# Editing a minibinder against Aeromonas RNA polymerase subunit sigma-24

Target, RNA polymerase subunit sigma-24 from Aeromonas: MNDKPALNSVGAALYRYAYFMTQSQDLSESMVFLVQDRARMMLSHTRHQMPLVWLVKMLREYCLHLQLDEGVNAERRGDGYFTESDLNTPVNHLIEKVRDEIIQLPLYLREPLVLQIVFGMSIRDIAWLLGVTALNIEKRVFDAKSIIFYKSVATH

Starting minibinder: MTLFEIIEKRVKKLKKLFKKTGSFDDDDVKKKLFKLKEIILLYFANQDGDVEFDDDDEVEKAAEKFL

Structure prediction before any mutation:
Amino acid sequence: MNDKPALNSVGAALYRYAYFMTQSQDLSESMVFLVQDRARMMLSHTRHQMPLVWLVKMLREYCLHLQLDEGVNAERRGDGYFTESDLNTPVNHLIEKVRDEIIQLPLYLREPLVLQIVFGMSIRDIAWLLGVTALNIEKRVFDAKSIIFYKSVATH
Amino acid sequence: MTLFEIIEKRVKKLKKLFKKTGSFDDDDVKKKLFKLKEIILLYFANQDGDVEFDDDDEVEKAAEKFL
């Protein structure tokens, strides 16, 4: 088991965030490892637990660095609308279809939604993390959710 | 019941409703699909936990409060 009190318990959440951001299993595993390794080194000098928001901030910085260079490839398919055939497939297919809808969101909508879903962060915490107003984040989250839920009932 | 099992149950109900209506434009179908997506988002939030619910009403309340 791990010796870092918060690191192992949040590792899966960190991975889920990284996957929504990078769309790559290999990158996500690498980013989470780097965050956990850096956090472990910092804790060896103190007995304080590292707050989750600091781990998320580190992970976000790693993920955004890659997306500025190469990780913005949103080539994942799943063209949005649910069909009768989707209801006849295994449930994992439907779950993955919704995951792909989130991944296909523009970054400025995807990021605050994923922070809310994966980490349960409040609008104000997300605003602090992203360096913008709470009103801005509230609008982004609303728009992101509207896209995801409206897509299932597209009229055109 | 786990969230995965609840999602399976809701998909079966949605499939039955779709057979009656024939359209995703039907208000009842849209409402059930909306709720299904909310529960799937809750599933993403709890993927690593052994979260179980006694019935569908507990899941709906959890999904509404989560989102």

All structures and binding effects described here are model predictions, and experiments might show something different.

## Mutant 1: I7D, E8Q and L33K

The starting design was the first template, meaning the best design so far. In its first helix, Ile7 touched the target's Val91 and Ile95, and Glu8 touched Val91. In its second, Leu33 met the target's Phe82 and Ser152.

Replacing them with aspartate, glutamine and lysine was predicted to diminish binding greatly, and no reliable bound structure emerged. Putting charges against largely nonpolar surfaces was a plausible cause, since charged groups shed water at a high cost.

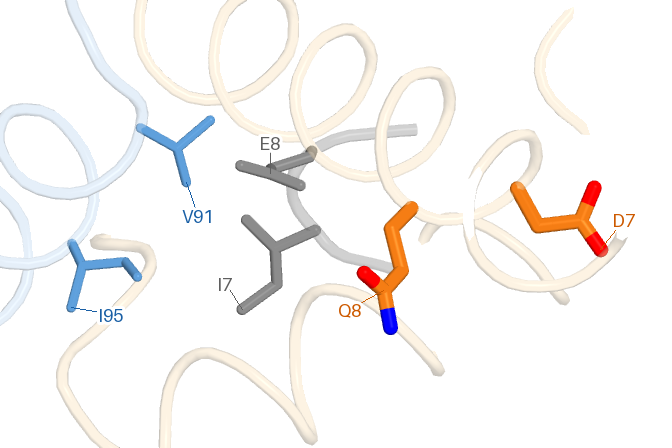
I7D and E8Q near target Val91 and Ile95, with the mutant laid onto the template's pose, old side chains in gray, new ones in orange and target residues in blue. Only one of the repeated predictions is pictured each time, with dashes for its possible hydrogen bonds; the description keeps to bonds found in a majority of the models.

## Mutant 2: F24L and I40A

Both edits shortened nonpolar binder residues. Phe24, in a loop, lay against the target's Phe82, Thr83, Glu84 and Leu87, while Ile40, in the second helix, touched Ile95 and Val98.

The modelled interaction got weaker. Leu24 reached target Val153 but lost Phe82 and Leu87, and Ala40 kept only Val98. The smaller side chains probably covered less hydrophobic surface.

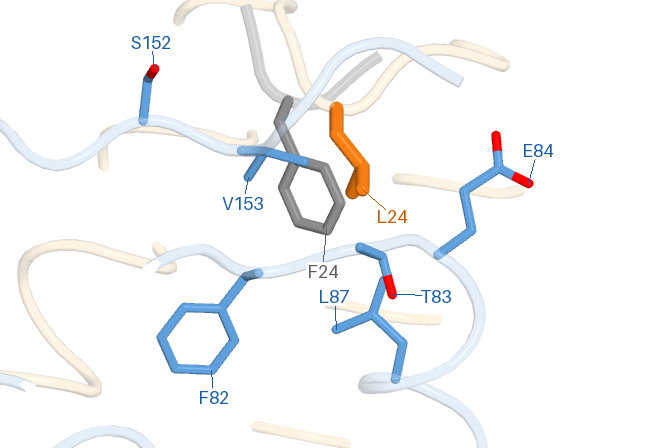
F24L beside target Phe82, Thr83, Glu84 and Leu87.

## Mutant 3: F18K and I40Q

The binder's Phe18, in the first helix, rested on target Glu84 and Leu87. It became lysine, while Ile40, facing target Ile95 and Val98, became glutamine.

The pair was computed to be unfavorable. Lys18 formed a salt bridge with Glu84, and Gln40 hydrogen-bonded to the backbone of target Leu94 but left Ile95. The new polar bonds apparently did not repay the lost nonpolar character.

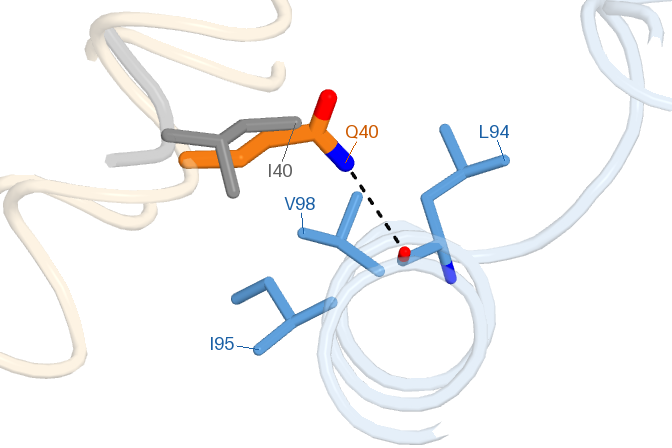
I40Q near target Leu94, Ile95 and Val98.

## Mutant 4: F18N, L33Q and I40Y

These edits altered the binder residues touching target Glu84 and Leu87 (Phe18), Phe82 and Ser152 (Leu33), and Ile95 and Val98 (Ile40).

Affinity was expected to fall sharply, and the model could not place the binder with confidence. Two hydrophobic side chains had become polar amides, and tyrosine may have been too bulky at position 40, but the effects could not be separated.

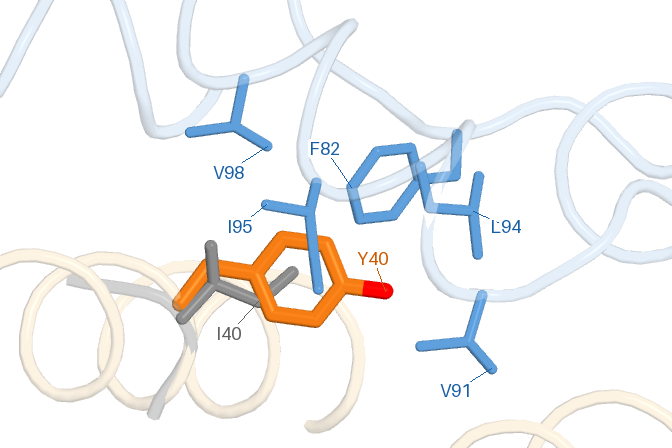
I40Y with target Phe82, Val91, Leu94, Ile95 and Val98.

## Mutant 5: I7M and I40K

The binder's Ile7 and Ile40 both touched target Ile95, with Ile7 also meeting Val91 and Ile40 meeting Val98.

Methionine and lysine in their places were predicted to diminish binding severely, leaving no dependable pose. Methionine preserved nonpolar character, so a lysine charge facing the hydrophobic side of a target helix was the likelier cause, though it was not tested alone.

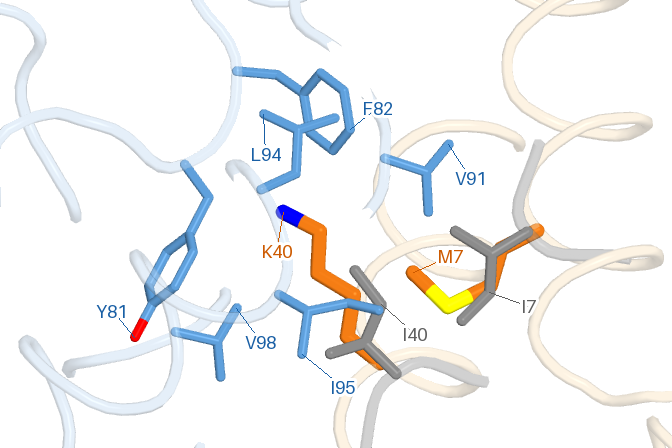
I40K and I7M near target Val91, Leu94, Ile95 and Val98.

## Mutant 6: E8P and L14F

In the binder's first helix, Glu8 touched target Val91 and Leu14 touched target Leu87.

With proline and phenylalanine there, the modelled interaction grew weaker. Both kept their partners, but binder Phe18 lost Leu87 and binder Phe24 lost target Phe82. Proline, which cannot donate a backbone hydrogen bond, may have strained the helix, or the new ring may have crowded its neighbors.

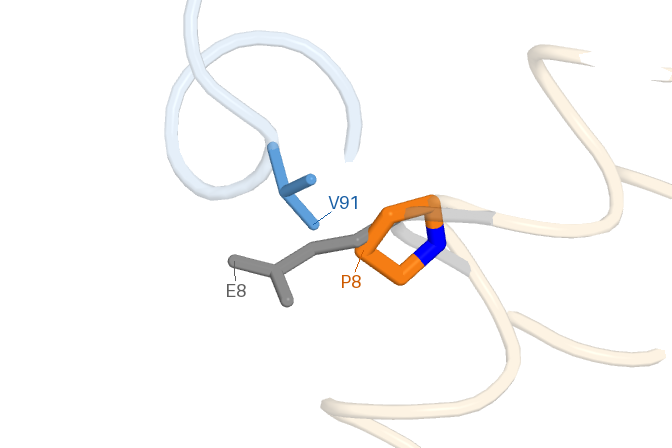
E8P next to target Val91.

## Mutant 7: I7H, L33K and F44I

The binder's Phe44, in the second helix, sat among target Phe20, Ile95, Val98, Arg99 and Ile102, its backbone hydrogen-bonded to Arg16. It was changed along with Ile7, which met target Val91 and Ile95, and Leu33, which met Phe82 and Ser152.

The combination was computed to be highly unfavorable, and the binder's position became uncertain. Isoleucine probably filled the ring's pocket poorly, while histidine and lysine brought polarity to two other hydrophobic contacts.

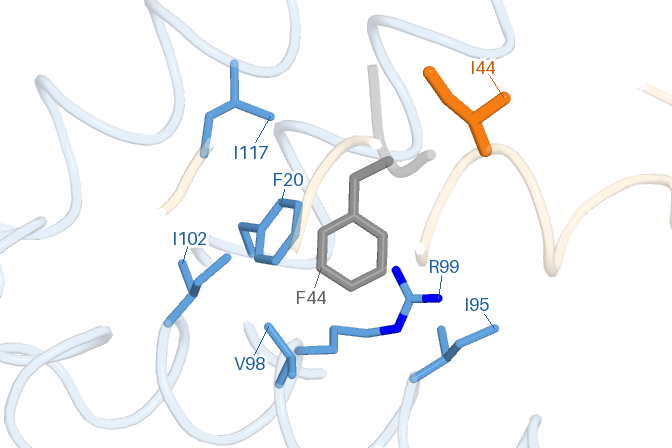
F44I among target Phe20, Ile95, Val98, Arg99 and Ile102, with the mutant laid onto the template's pose.

## Mutant 8: E38L

Glu38, in the binder's second helix, lay against the ring of target Phe149.

Leucine here was predicted to boost binding, and this mutant became the template. Leu38 touched the same ring, and a backbone hydrogen bond to target Lys145 shifted from binder Leu67 to Phe66. A hydrocarbon side chain probably suited the aromatic surface better than a carboxylate, so chemistry could matter even when the partner stayed the same.

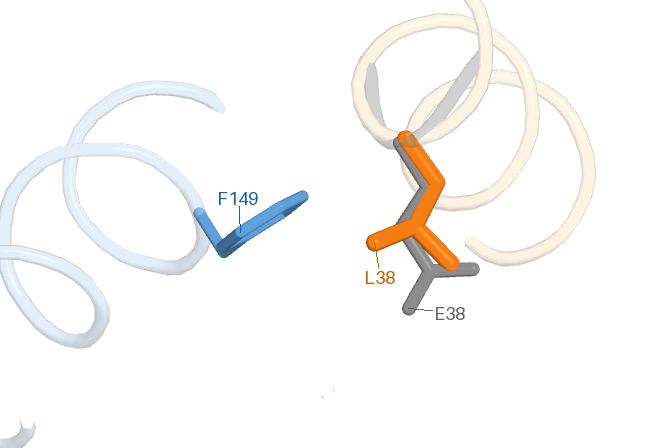
E38L against target Phe149.

## Mutant 9: D25I, K30S and K37S

The binder's loop residue Asp25 grazed target His156, and Lys30, in the second helix, touched Val153. Nearby, binder Lys37 contacted target Phe82, Val98 and Phe149, formed a salt bridge with Glu101, and hydrogen-bonded to Ser152 and the Ile148 backbone.

The three edits were expected to reduce affinity drastically, and no trustworthy complex was obtained. Losing Lys37 was the most plausible cause, since serine offered neither its reach nor its charge, although the other edits may have contributed.

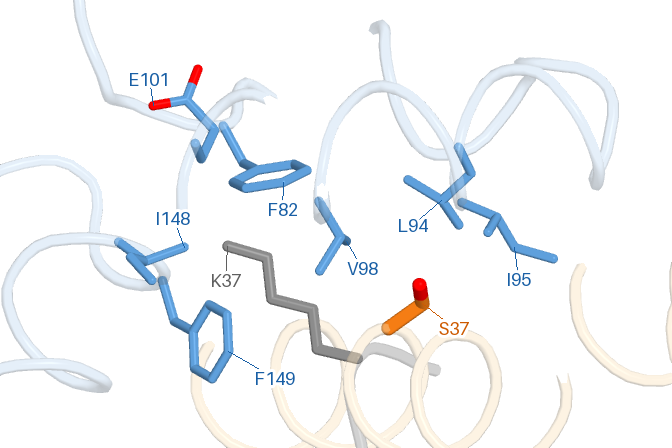
K37S near target Phe82, Val98, Glu101, Ile148 and Phe149.

## Mutant 10: F18Y, I40A and F66I

Phe66, in the binder's third helix, touched target Ile117 and bonded through its backbone to Lys145. It was edited with Phe18, beside target Glu84 and Leu87, and Ile40, beside Ile95 and Val98.

The modelled interaction weakened. Tyr18 kept its partners, but Ala40 scarcely reached Val98, and Ile66 retained only the backbone bond. Binder Phe4 also lost target Asn92, and Leu41 lost Phe149. Looser packing was the likely explanation.

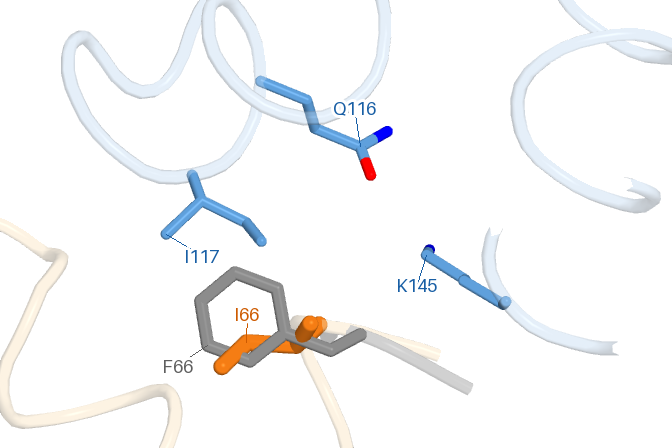
F66I near target Gln116, Ile117 and Lys145.

## Mutant 11: D25E, L41F and Q47E

Leu41, in the binder's second helix, touched target Ile117 and Phe149. The binder's loop residues Asp25 and Gln47 only brushed target His156 and Arg16, respectively.

Together the edits were expected to enhance affinity, and all three entered the template. Phe41 kept both partners and extended to target Ile102, Leu113 and Ile148. Glu47 formed a salt bridge with target Arg99, while Glu25 merely skimmed Thr155. Better filling of a hydrophobic pocket and the new charge pair could each have helped.

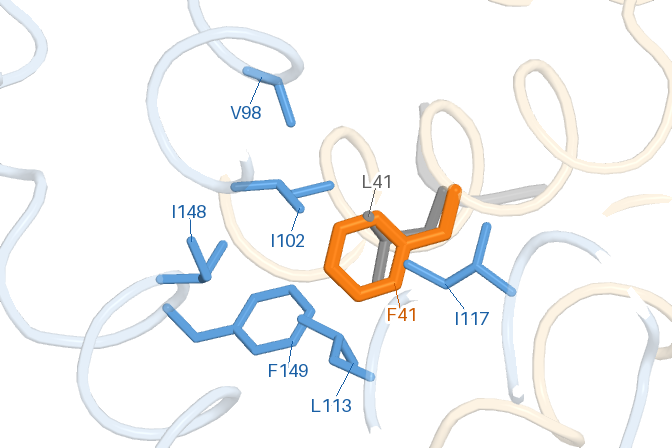
L41F among target Ile102, Leu113, Ile117, Ile148 and Phe149.

## Mutant 12: E8P and L38V

The binder's Glu8, touching target Val91, became proline, and Leu38, touching target Phe149, became valine.

This pairing was computed to be unfavorable. Both contacts persisted, so they did not explain the result. Proline and valine both suit helices less well than the residues they replaced, which may have mattered.

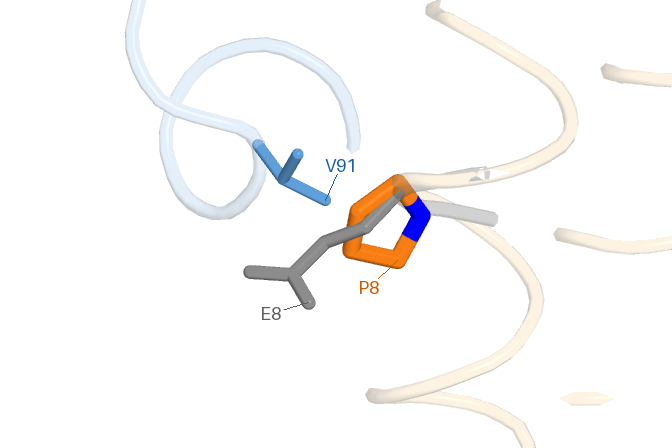
E8P beside target Val91.

## Mutant 13: F4L

Near the start of the binder's first helix, Phe4 covered target Val91, Asn92 and Ile95.

Leucine left predicted binding essentially unchanged, and the template kept Phe4. Leu4 made only glancing contact with the same residues, suggesting that close packing at this end of the helix contributed little.

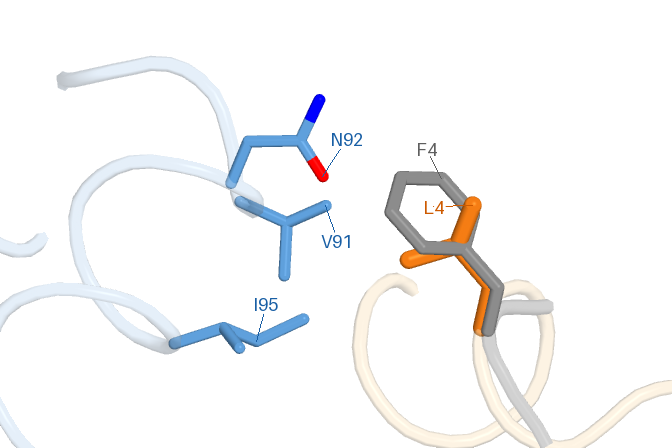
F4L near target Val91, Asn92 and Ile95.

## Mutant 14: I40W and F66K

The binder's Ile40 faced target Ile95 and Val98. Its Phe66 lay against target Gln116 and Ile117, with a backbone bond to Lys145.

With tryptophan and lysine substituted, the modelled interaction became far weaker and had no well-defined geometry. Tryptophan may have overfilled the space at position 40, while lysine would have brought a positive charge near both Ile117 and Lys145.

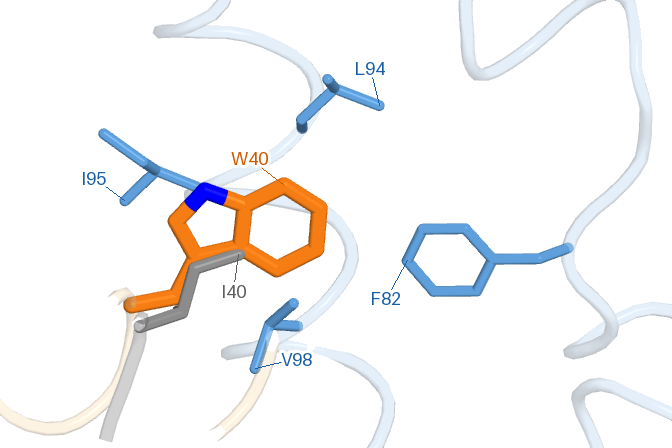
I40W with target Phe82, Leu94, Ile95 and Val98.

## Mutant 15: K37R, Y43I and E47R

The binder's Lys37 touched target Phe82 and Phe149 and bonded to Glu101, Ile148 and Ser152. Binder Tyr43, in the same helix, touched target Ile95, and Glu47 paired with Arg99.

These edits were predicted to diminish binding. Arg37 kept the salt bridge but lost the bond to Ser152, Ile43 still met Ile95, and Arg47 only grazed target Ser9 and Arg16. Packing shifted elsewhere, with binder Phe41 losing target Leu113. The charge reversal beside Arg99 and arginine's broader tip at position 37 were both plausible costs.

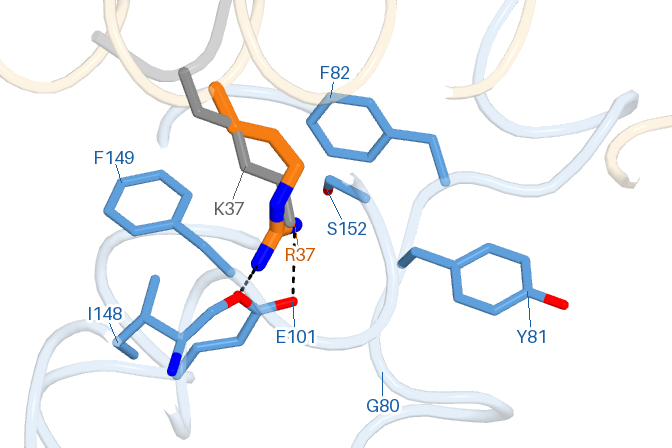
K37R near target Phe82, Glu101, Ile148, Phe149 and Ser152.

## Mutant 16: F44E and F66Y

The binder's Phe44 occupied the pocket lined by target Phe20, Ile95, Val98, Arg99 and Ile102, while Phe66 met Gln116 and Ile117.

The two edits were computed to be strongly unfavorable. Glu44 kept the backbone bond to target Arg16 and gained a salt bridge with Arg99, but lost all its hydrophobic partners. Tyr66 lost Gln116 while retaining Ile117 and the backbone bond to Lys145. Emptying the pocket probably cost far more than the salt bridge returned.

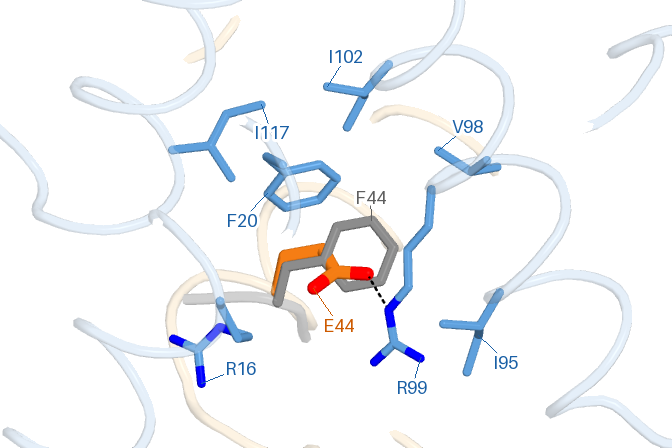
F44E among target Arg16, Phe20, Ile95, Val98, Arg99 and Ile102.

## Mutant 17: I7L and V11R

In the binder's first helix, Ile7 touched target Val91 and Ile95, and Val11 touched Val91 and Leu94.

The modelled interaction got stronger, and both edits were carried into the template. Leu7 preserved its contacts. Arg11 stretched along target Leu87, Thr89, Pro90, Val91 and Leu94, hydrogen-bonding to the backbones of Leu87 and Thr89. Binder Glu8 also gained a bond to the Val91 backbone. Although not tested alone, arginine plausibly fitted because its stem covered nonpolar surface while its tip found backbone oxygens.

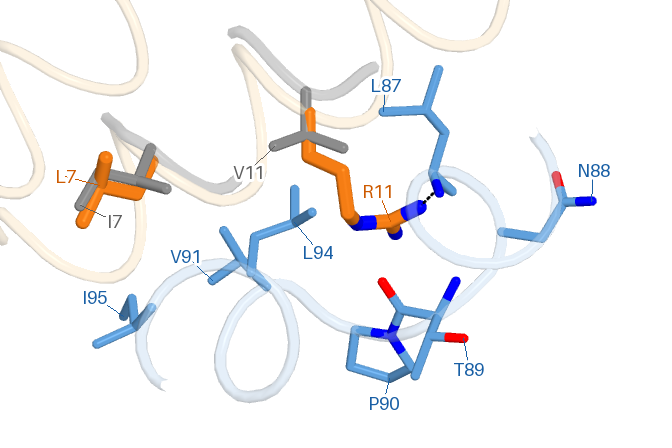
V11R and I7L along target Leu87, Thr89, Pro90, Val91, Leu94 and Ile95.

## Mutant 18: F44Y

This edit added a hydroxyl to binder Phe44, the ring surrounded by target Phe20, Ile95, Val98, Arg99 and Ile102.

It was computed to be about neutral, so Phe44 stayed. Tyr44 remained in the pocket, reached target Ile117 and hydrogen-bonded to the backbones of Ile95 and Arg99, while binder Phe41 lost Val98. The new bonds may only have offset the cost of burying a polar group.

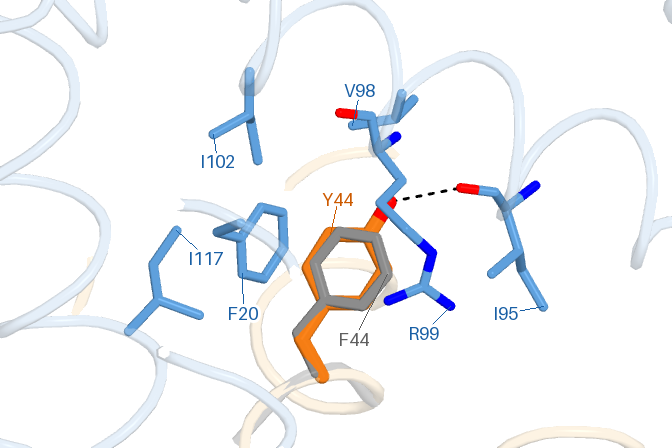
F44Y among target Phe20, Ile95, Val98, Arg99, Ile102 and Ile117.

## Mutant 19: F66M

The binder's Phe66 touched target Ile117 and made a backbone hydrogen bond to Lys145.

Methionine was expected to leave affinity much the same, and the template was retained. Met66 kept both interactions, and binder Leu67 added a backbone bond to Lys145. A flexible nonpolar chain apparently served as well as a ring.

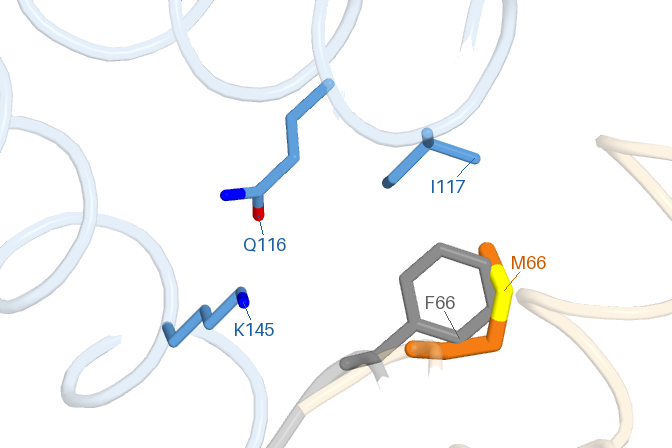
F66M near target Gln116, Ile117 and Lys145.

## The final design

The best design was mutant 17, which combined I7L, V11R, D25E, E38L, L41F and Q47E. Its interface was modelled with confidence, and it was predicted to bind far more strongly than the starting design.

Final minibinder: MTLFEILEKRRKKLKKLFKKTGSFEDDDVKKKLFKLKLIIFLYFANEDGDVEFDDDDEVEKAAEKFL

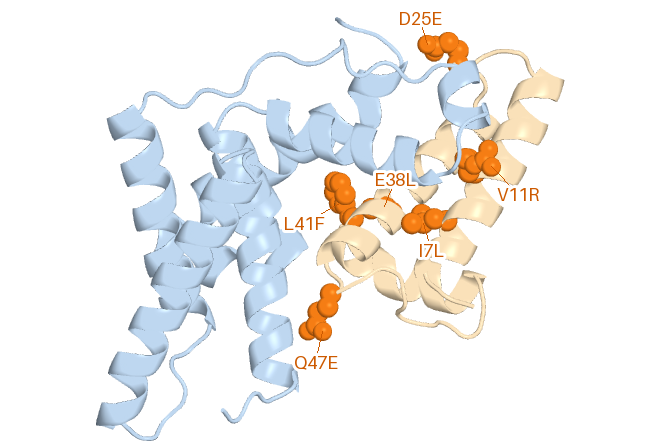
The final complex, with the target in pale blue, the binder in pale orange and side chains that differ from the start as orange spheres.

## What the target wants from a binder

The predictions favored a hydrophobic center on the binder's second helix. They preferred phenylalanine at 41, toward target Ile102, Leu113, Ile117, Ile148 and Phe149, and an aromatic ring at 44, toward Phe20, Ile95 and Val98. Leucine at 38, against Phe149, was the only gain traced to a single edit. At 40, every mutant with a smaller, polar, charged or aromatic replacement for isoleucine fared worse, though always alongside other edits.

Around this center, the predictions favored keeping nonpolar side chains at binder positions 7, 18, 24 and 33, facing target Phe82, Leu87, Val91 and Ile95. Position 4 tolerated leucine, and 66 tolerated methionine. Charges fitted best on long side chains with partners for their tips, as with binder Lys37 at target Glu101 and binder Arg11 at the backbones of Leu87 and Thr89. Support for binder Glu47 was less firm, because its salt bridge was not seen in the final interface.

The predictions argued against proline at binder position 8, unpaired charges on hydrophobic patches, and giving up well-packed nonpolar side chains for a new salt bridge or hydrogen bond.